Scientist: A lone phenylalanine stands out in a site otherwise rich in acidic and polar residues. It belongs to an unannotated protein, possibly a single domain, from an unclassified Lentimonas.

The target is: MISRGDMERRIDLSAAMTASLSFDWKAASLEGSDVFYVEIDDDGGGSNLQTIDAADINSAWARETIDLSGFAFGADMKIRFNGEMSGNGDFVYLDNIVIE

The starting nanobody is: QVQLQESGGGLVQPGGSLRLSCAASGSISSINDMGWYRQDPGKGRELVALISRYGRTDYAGSVKGRFTISRDNAKNTVYLEMSSLKPEDTAVYYCNAPIRESPRPLKPFWGQGTQVTVSS

Folding the sequences together gives this model.
């Protein structure tokens, strides 16, 4: 999956005791003020899980796993991949996004 | 066991200044982004300022030009310099950082919060 803007996934964690977010990512051609955020919103407010920017330029895929313990799990949780890209072309690629 | 410890909150008059600190301790292999959030009773948590592991900063519009975030990676510490404080800045301020405690996955940790009160 390729992300060039906002992508948001609504999930219901109201019955969960624990959860983790895993995803494959690759950053290419990031420059200047290009930035990509991984965010979680637990309906009480959002928080940032990771920032990807020009300092993270890698051509190889990487997998990140984030333990979501400590958030208030509810029925309307949101995981947001939010890119602020200024140029043409692909900047951050996402694949194999798993919430379990 | 990883912990985040805030300090520097207090009571200050409008127009005053405060410096918040948050130090991470424990078995830390890496710290990702560090940030400050604030929350009034009965309201959602608001991002105030964020600093990436490489020093990129971002601010809520309501605090731009008045607050400055910085970090000292050698001390695993993030700072928030607050100036020109307004009654609207009154809140509990929390630091947050996703921290890797190898071999465990990256996990967001929160501090206990420090109260900032701006009142005459």
């Amino acid at each position: 999956m390729i992300s060039r803007g906002d992508m948001e996934r609504r999930i219901d964690l109201s019955a969960a005791m624990t959860a983790s977010l895993s995803f494959d990512w690759k950053a290419a051609s990031l420059e200047g003020s290009d930035v990509f955020y991984v965010e979680i919103d637990d309906d009480g407010g959002g928080s940032n899980l990771q920032t990807i920017d020009a300092a993270d330029i890698n051509s190889a895929w990487a997998r990140e796993t984030i333990d979501l313990s400590g958030f208030a799990f509810g029925a309307d949780m949101k995981i947001r991949f939010n890119g602020e890209m200024s140029g043409n072309g692909d900047f951050v690629y996402l694949d194999n996004i798993v919430i379990e | 066991q990883v912990q985040l410890q805030e300090s520097g909150g207090g009571l200050v008059q409008p127009g005053g200044s405060l410096r918040l600190s948050c130090a991470a301790s424990g078995s830390i292999s890496s710290i990702n982004d560090m940030g400050w959030y604030r929350q009034d009773p009965g309201k959602g948590r608001e991002l105030v300022a964020l600093i990436s592991r490489y020093g990129r900063t971002d601010y809520a519009g309501s605090v731009k030009g008045r607050f400055t975030i910085s970090r000292d990676n050698a001390k695993n510490t993030v700072y928030l310099e607050m100036s020109s404080l307004k009654p609207e800045d009154t809140a509990v301020y929390y630091c947050n950082a996703p921290i890797r405690e190898s071999p465990r996955p990256l996990k967001p940790f929160w501090g206990q919060g420090t109260q900032v009160t701006v009142s005459s």

Colleague: Every structure and binding outcome here comes from prediction, not measurement. Numbering is sequential along each chain, with no antibody scheme. The starting nanobody has no reliable modelled position on the target.

Scientist: Then Lys107, in its CDR3, has no known partner. Is K107N predicted to weaken the interaction?

Colleague: Yes, it weakens it. The mutant also lacks a reliable position, so contacts cannot say why.

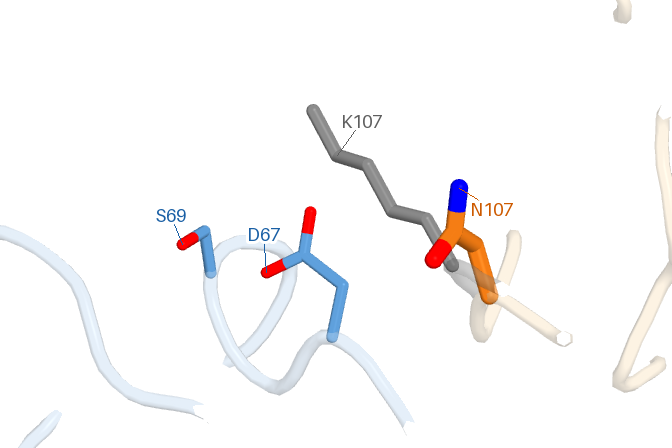
K107N near target Asp67 and Ser69, with the old side chain gray, the new one orange and target residues blue, as in every close-up. Here and below, any dashes link polar atoms that lie close in one sampled model; a bond that most other predictions lack is treated as absent in the text.

Scientist: N32E+P105S+L106I changes CDR1 and CDR3 residues, also without known partners. What happens to the predicted favourability of binding?

Colleague: It goes down. Placement remains uncertain, and no single mutation can be blamed.

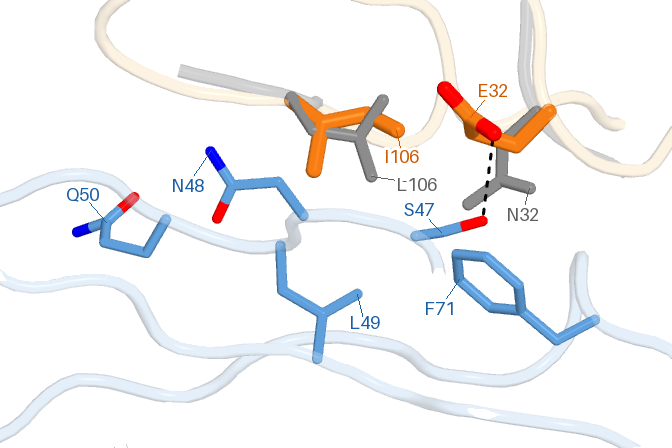
L106I and N32E near target Leu49, Gln50 and Phe71, with the old binder laid onto the new pose.

Scientist: Pro98 in CDR3 has no established contact either. Is the target expected to be bound less tightly after P98M?

Colleague: No, far more tightly, and this becomes the running best. The binder now has a credible pose, with Met98 against target Leu49. A flexible, hydrophobic side chain plausibly suits that leucine, and removing proline may also free the backbone.

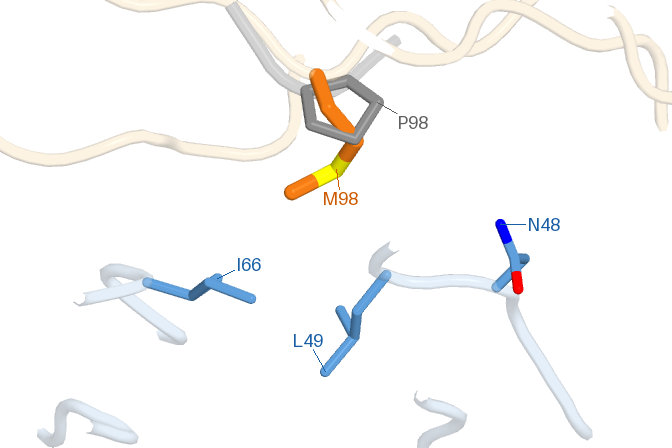
P98M with target Asn48, Leu49 and Ile66.

Scientist: In that pose, binder Lys107 rests against target Asp67. Up, down, or flat: predicted binding after K107N now?

Colleague: Down. Asn107 still meets Asp67, but binder Arg45 loses a hydrogen bond to the backbone of target Gly45. That distant change may contribute; the local contacts explain little.

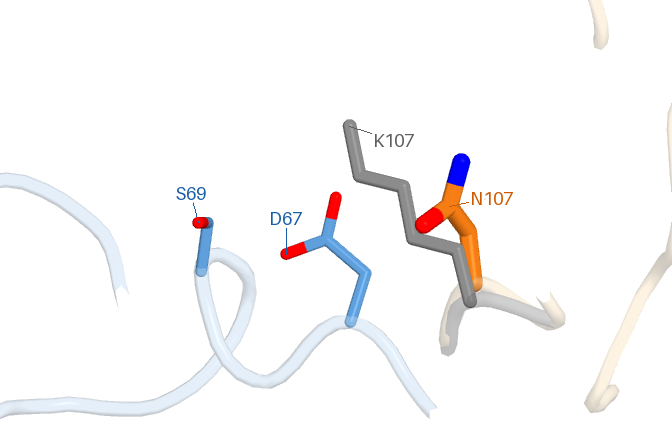
K107N with target Asp67 and Ser69.

Scientist: Binder Arg53, in CDR2, forms a salt bridge with target Asp56, Met98 touches Leu49, and Arg104 in CDR3 has no lasting partner. Does R53S+M98Y+R104H weaken the modelled interaction?

Colleague: Yes, greatly, and the pose becomes uncertain. Lost charge or a bulky ring beside Leu49 could be responsible, but these cannot be separated.

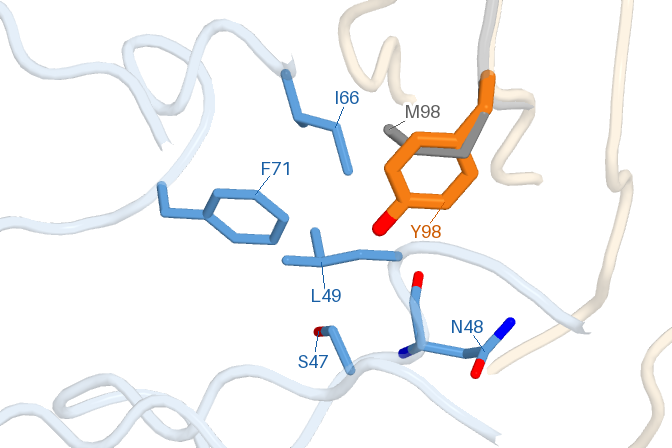
M98Y near target Asn48, Leu49 and Ile66, with the mutant laid onto the earlier pose.

Scientist: Leu50 in CDR2 lies against target Asn48. How does L50K affect the computed favourability of binding?

Colleague: It goes down, although Lys50 keeps that contact, hydrogen-bonds to Asn48 and reaches target Tyr37. The contacts don't explain it, though partly burying a charge might be costly.

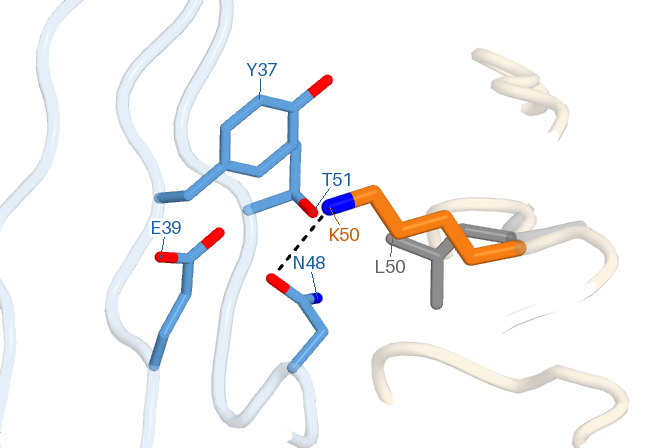
L50K with target Tyr37, Glu39 and Asn48.

Scientist: Asp33 in CDR1 hydrogen-bonds to target Asn48 and to Thr51's side chain and backbone, and touches Gln50. Should we expect looser binding after D33L?

Colleague: Yes, far looser, with no dependable pose left. Leucine's side chain cannot make those hydrogen bonds, which probably help position the binder along this strand.

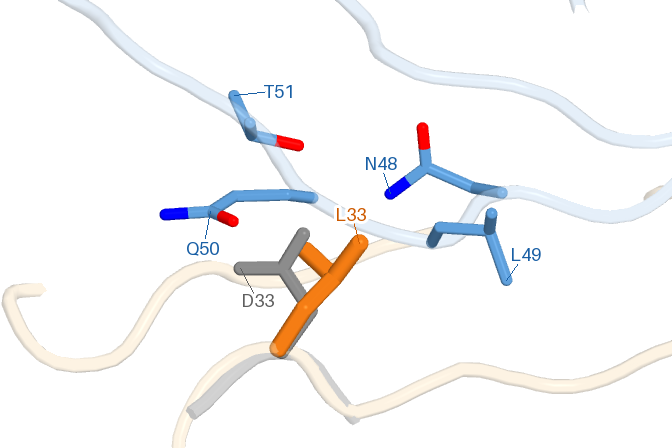
D33L near target Asn48, Gln50 and Thr51, with the mutant laid onto the earlier pose.

Scientist: Asp58 in CDR2 hydrogen-bonds to target Tyr37. Is predicted binding up, down, or flat after D58R?

Colleague: Up, so D58R joins P98M in the running best. Arg58 leans on that tyrosine and forms a salt bridge with target Glu39. Replacing a negative charge with a long, positive side chain probably suits this acidic patch.

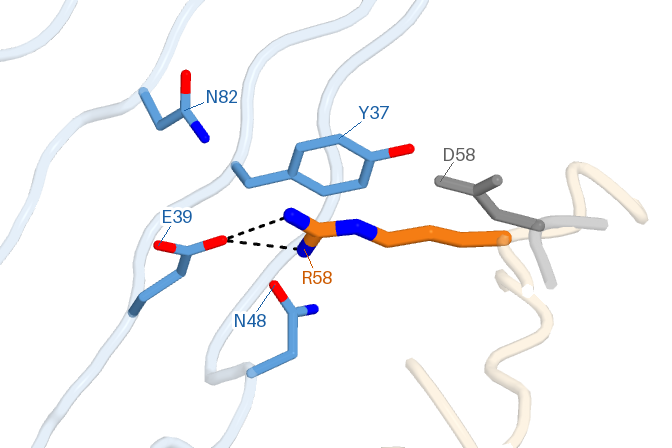
D58R with target Tyr37, Glu39 and Asn48.

Scientist: Binder Leu50 touches Asn48, Tyr54 in CDR2 lies against target Ala55 and Asp56, and Lys107 meets Asp67. Is L50N+Y54H+K107R predicted to weaken the interaction?

Colleague: No, it tightens, and all three enter the running best. Asn50 and Arg107 keep the same partners, while His54 stays on Ala55 and hydrogen-bonds to Asp56. Binder Arg56 gains contact with target Thr51, and Arg58 replaces Asp33 in bonding to Asn48. Binder Leu106 loses a backbone bond to target Thr65. Better polar matching may help, but no mutation can take the credit alone.

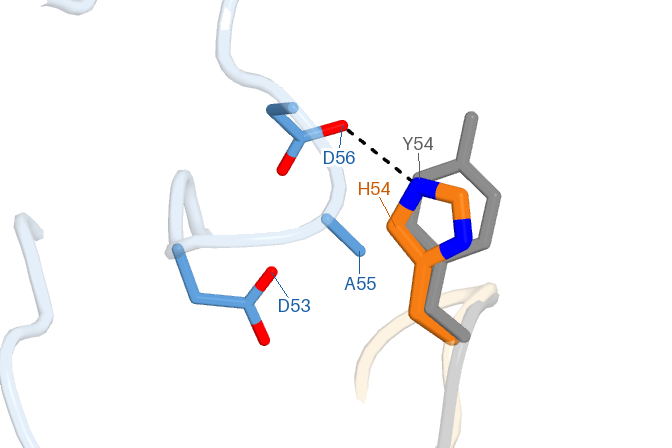
Y54H with target Asp53, Ala55 and Asp56.

Scientist: Binder Arg58 now engages target Tyr37, Glu39 and Asn48. What does R58S do to the predicted favourability of binding?

Colleague: It lowers it. Ser58 only grazes Tyr37 and Asn48, and the salt bridge is gone. Binder Arg56 also loses contact with target Thr51 and the Asp34 backbone. Arginine's reach and charge both seem useful here.

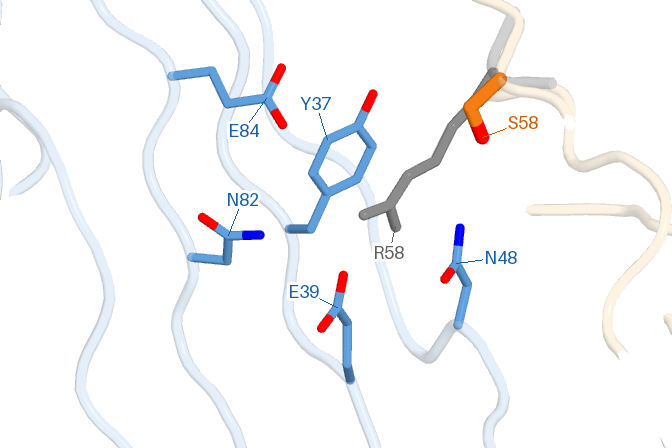
R58S with target Tyr37, Glu39 and Asn48.

Scientist: Binder Arg107 sits against target Asp67. Is the target modelled as less tightly bound after R107A?

Colleague: No, about equally tightly, and the running best stands. Ala107 hardly reaches Asp67, while Leu106 regains its backbone bond to Thr65. Positive charge seems dispensable here, so charge alone is unlikely to explain asparagine's result.

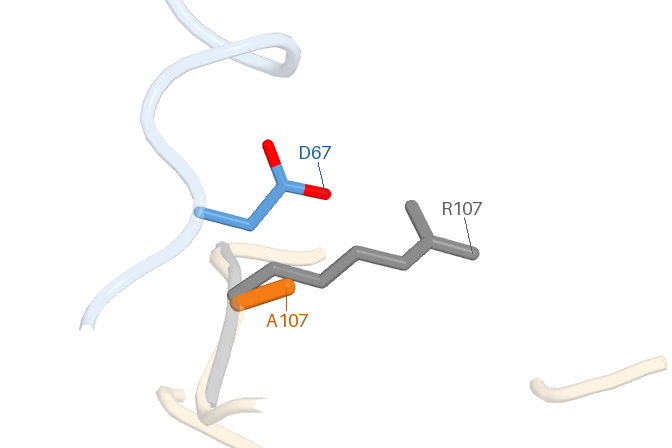
R107A with target Asp67.

Scientist: Binder Arg53 pairs with Asp56, Arg58 with Glu39, and Met98 touches Leu49. Up, down, or flat: predicted binding after R53S+R58T+M98L?

Colleague: Far down. Ser53 has no lasting partner, Thr58 hydrogen-bonds to target Tyr37, and Leu98 touches Leu49 and Gln50. Binder Leu106 gains target Glu64, but Arg56 leaves Thr51 and Pro108 leaves target Gly70. Removing both positive charges may hurt, though the leucine could contribute too.

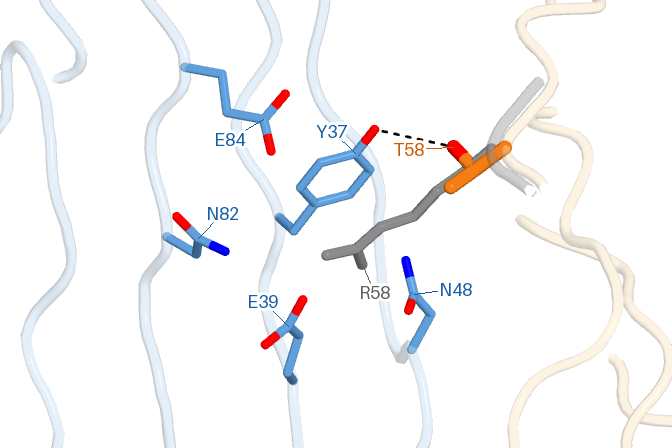
R58T with target Tyr37, Glu39 and Asn48.

Scientist: Starting from those same contacts, does R53I+R58D+M98L weaken the computed interaction?

Colleague: Yes, severely, leaving no trustworthy pose. Asp58 would return a negative charge to Glu39's neighbourhood, and Ile53 cannot form a salt bridge. Again, the effects are entangled.

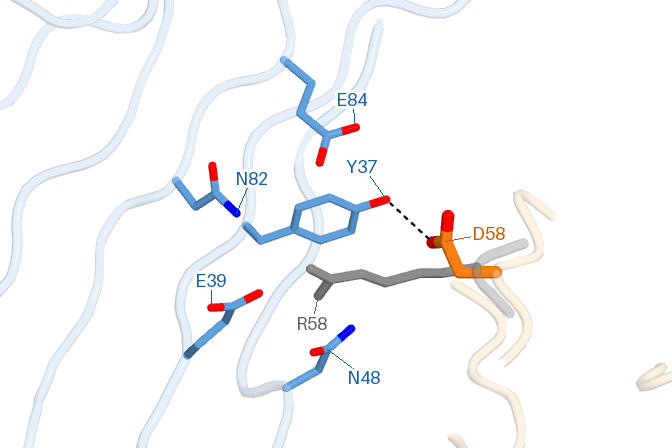
R58D with target Tyr37, Glu39 and Asn48.

Scientist: Take binder Arg53 alone, with its bridge to target Asp56. How does R53K affect the predicted favourability of binding?

Colleague: It is essentially unaffected, so arginine stays. Lys53 only brushes Asp56, suggesting that the bridge itself is dispensable. A nearby positive charge may suffice, though no mutant removes only that charge.

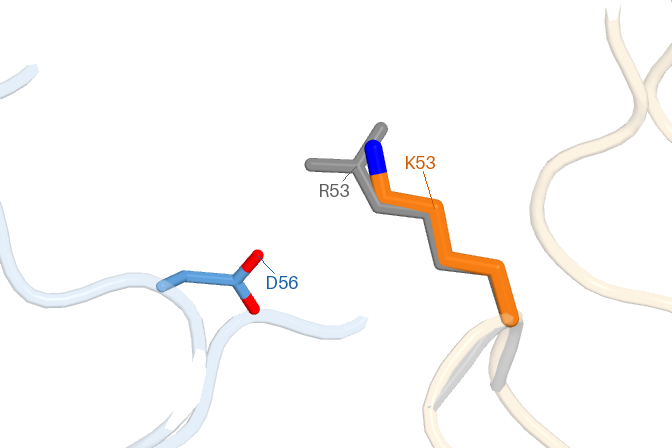
R53K with target Asp56.

Scientist: Binder Met98 rests on target Leu49. Is the target expected to be held less tightly after M98P?

Colleague: Yes, far less tightly. Pro98 still touches Leu49, and binder Asn96 gains a hydrogen bond to target Ser47, but Arg56 loses Thr51 and Pro108 loses Gly70. Merely touching Leu49 appears insufficient; methionine's length or backbone freedom probably helps seat the surrounding loops.

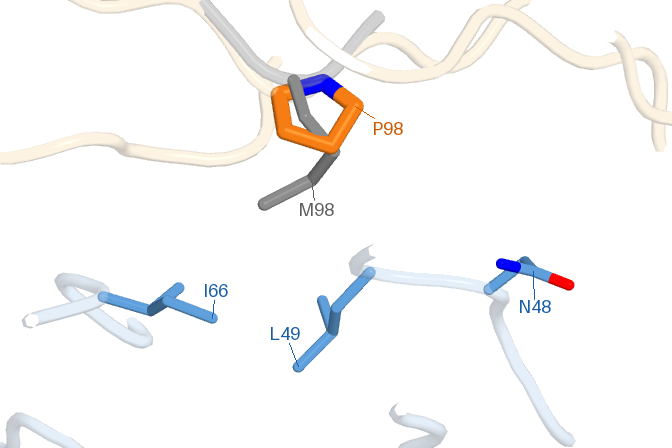
M98P with target Asn48, Leu49 and Ile66.

Scientist: Arg56 in CDR2 hydrogen-bonds to the target backbone at Gly32, Ser33 and Asp34, touches Ser33, Val35 and Thr51, and forms a salt bridge with Asp53. Is predicted binding up, down, or flat after R56P?

Colleague: Flat, so the running best stands. Pro56 lies against Val35 and Asp53. Binder Ser52 and His54 now hydrogen-bond to Asp53, with His54 giving up its bond to target Asp56. These neighbours may compensate for the lost network.

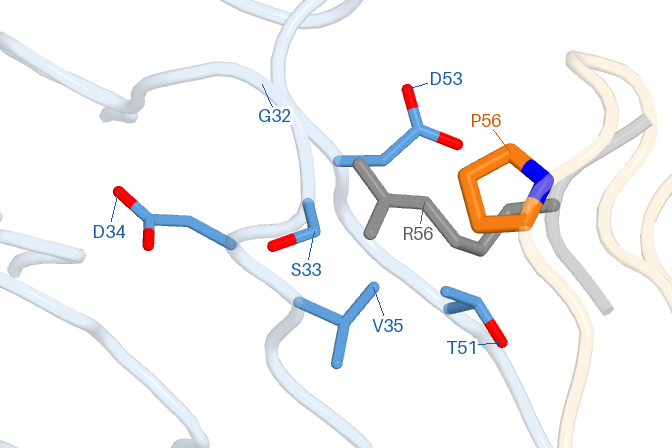
R56P with target Gly32, Ser33, Asp34, Val35, Thr51 and Asp53.

Scientist: Is replacing that same network through R56S predicted to weaken the interaction?

Colleague: No, it is essentially unaffected. Binder Ser56 and Ser52 hydrogen-bond to target Asp53, and His54 settles against it. Despite its many contacts, Arg56 seems replaceable when neighbours can satisfy that aspartate.

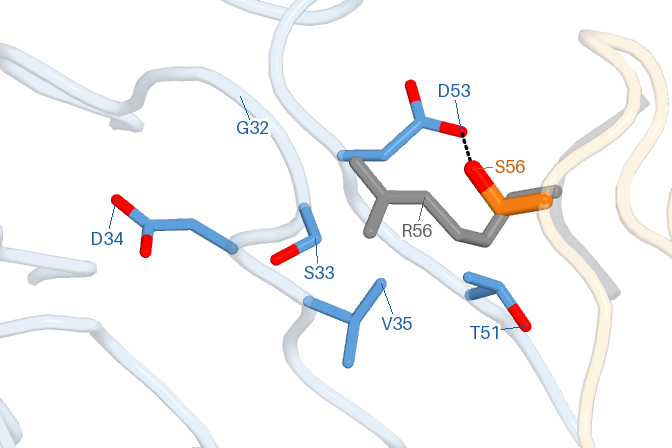
R56S with target Gly32, Ser33, Asp34, Val35, Thr51 and Asp53.

Scientist: Which design comes out best overall?

Colleague: The one carrying L50N+Y54H+D58R+P98M+K107R. Its predicted binding is far better than the start's, with a confidently modelled interface.

Its sequence is: QVQLQESGGGLVQPGGSLRLSCAASGSISSINDMGWYRQDPGKGRELVANISRHGRTRYAGSVKGRFTISRDNAKNTVYLEMSSLKPEDTAVYYCNAMIRESPRPLRPFWGQGTQVTVSS

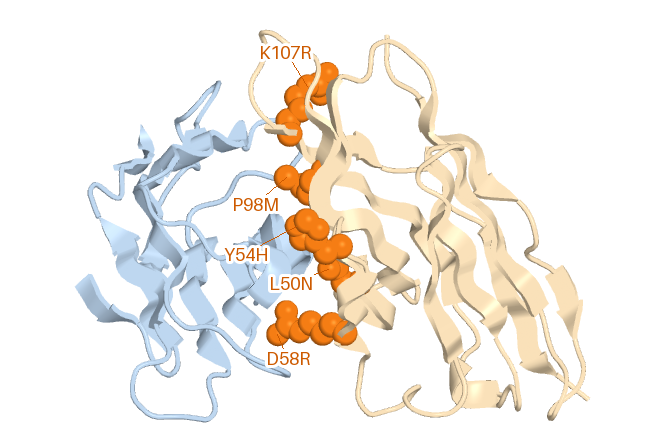
The whole final complex, target pale blue and binder pale orange, with side chains that differ from the start as orange spheres.

Scientist: So what does this target want from a binder?

Colleague: The predictions favour methionine at binder position 98 against target Leu49, aspartate at 33 hydrogen-bonding to Thr51, and arginine at 58 reaching Tyr37 and Glu39. Arginine or lysine suits 53, near target Asp56. Asn50 and His54 are supported only as part of a combination, while 56 and 107 tolerate some much smaller side chains.

Other modelled contacts are never tested singly: binder Pro108 and Trp110 cover target Phe71, Leu106 meets Ile66, Arg45 pairs with Asp42, and Arg100 with Glu64.

The predictions argue against proline at 98, leucine at 33, aspartate or serine at 58, lysine at 50 and asparagine at 107. Overall, they favour flexible hydrophobic contact at Leu49, hydrogen bonding along its strand, and positive charge aimed at selected acidic residues, especially Glu39.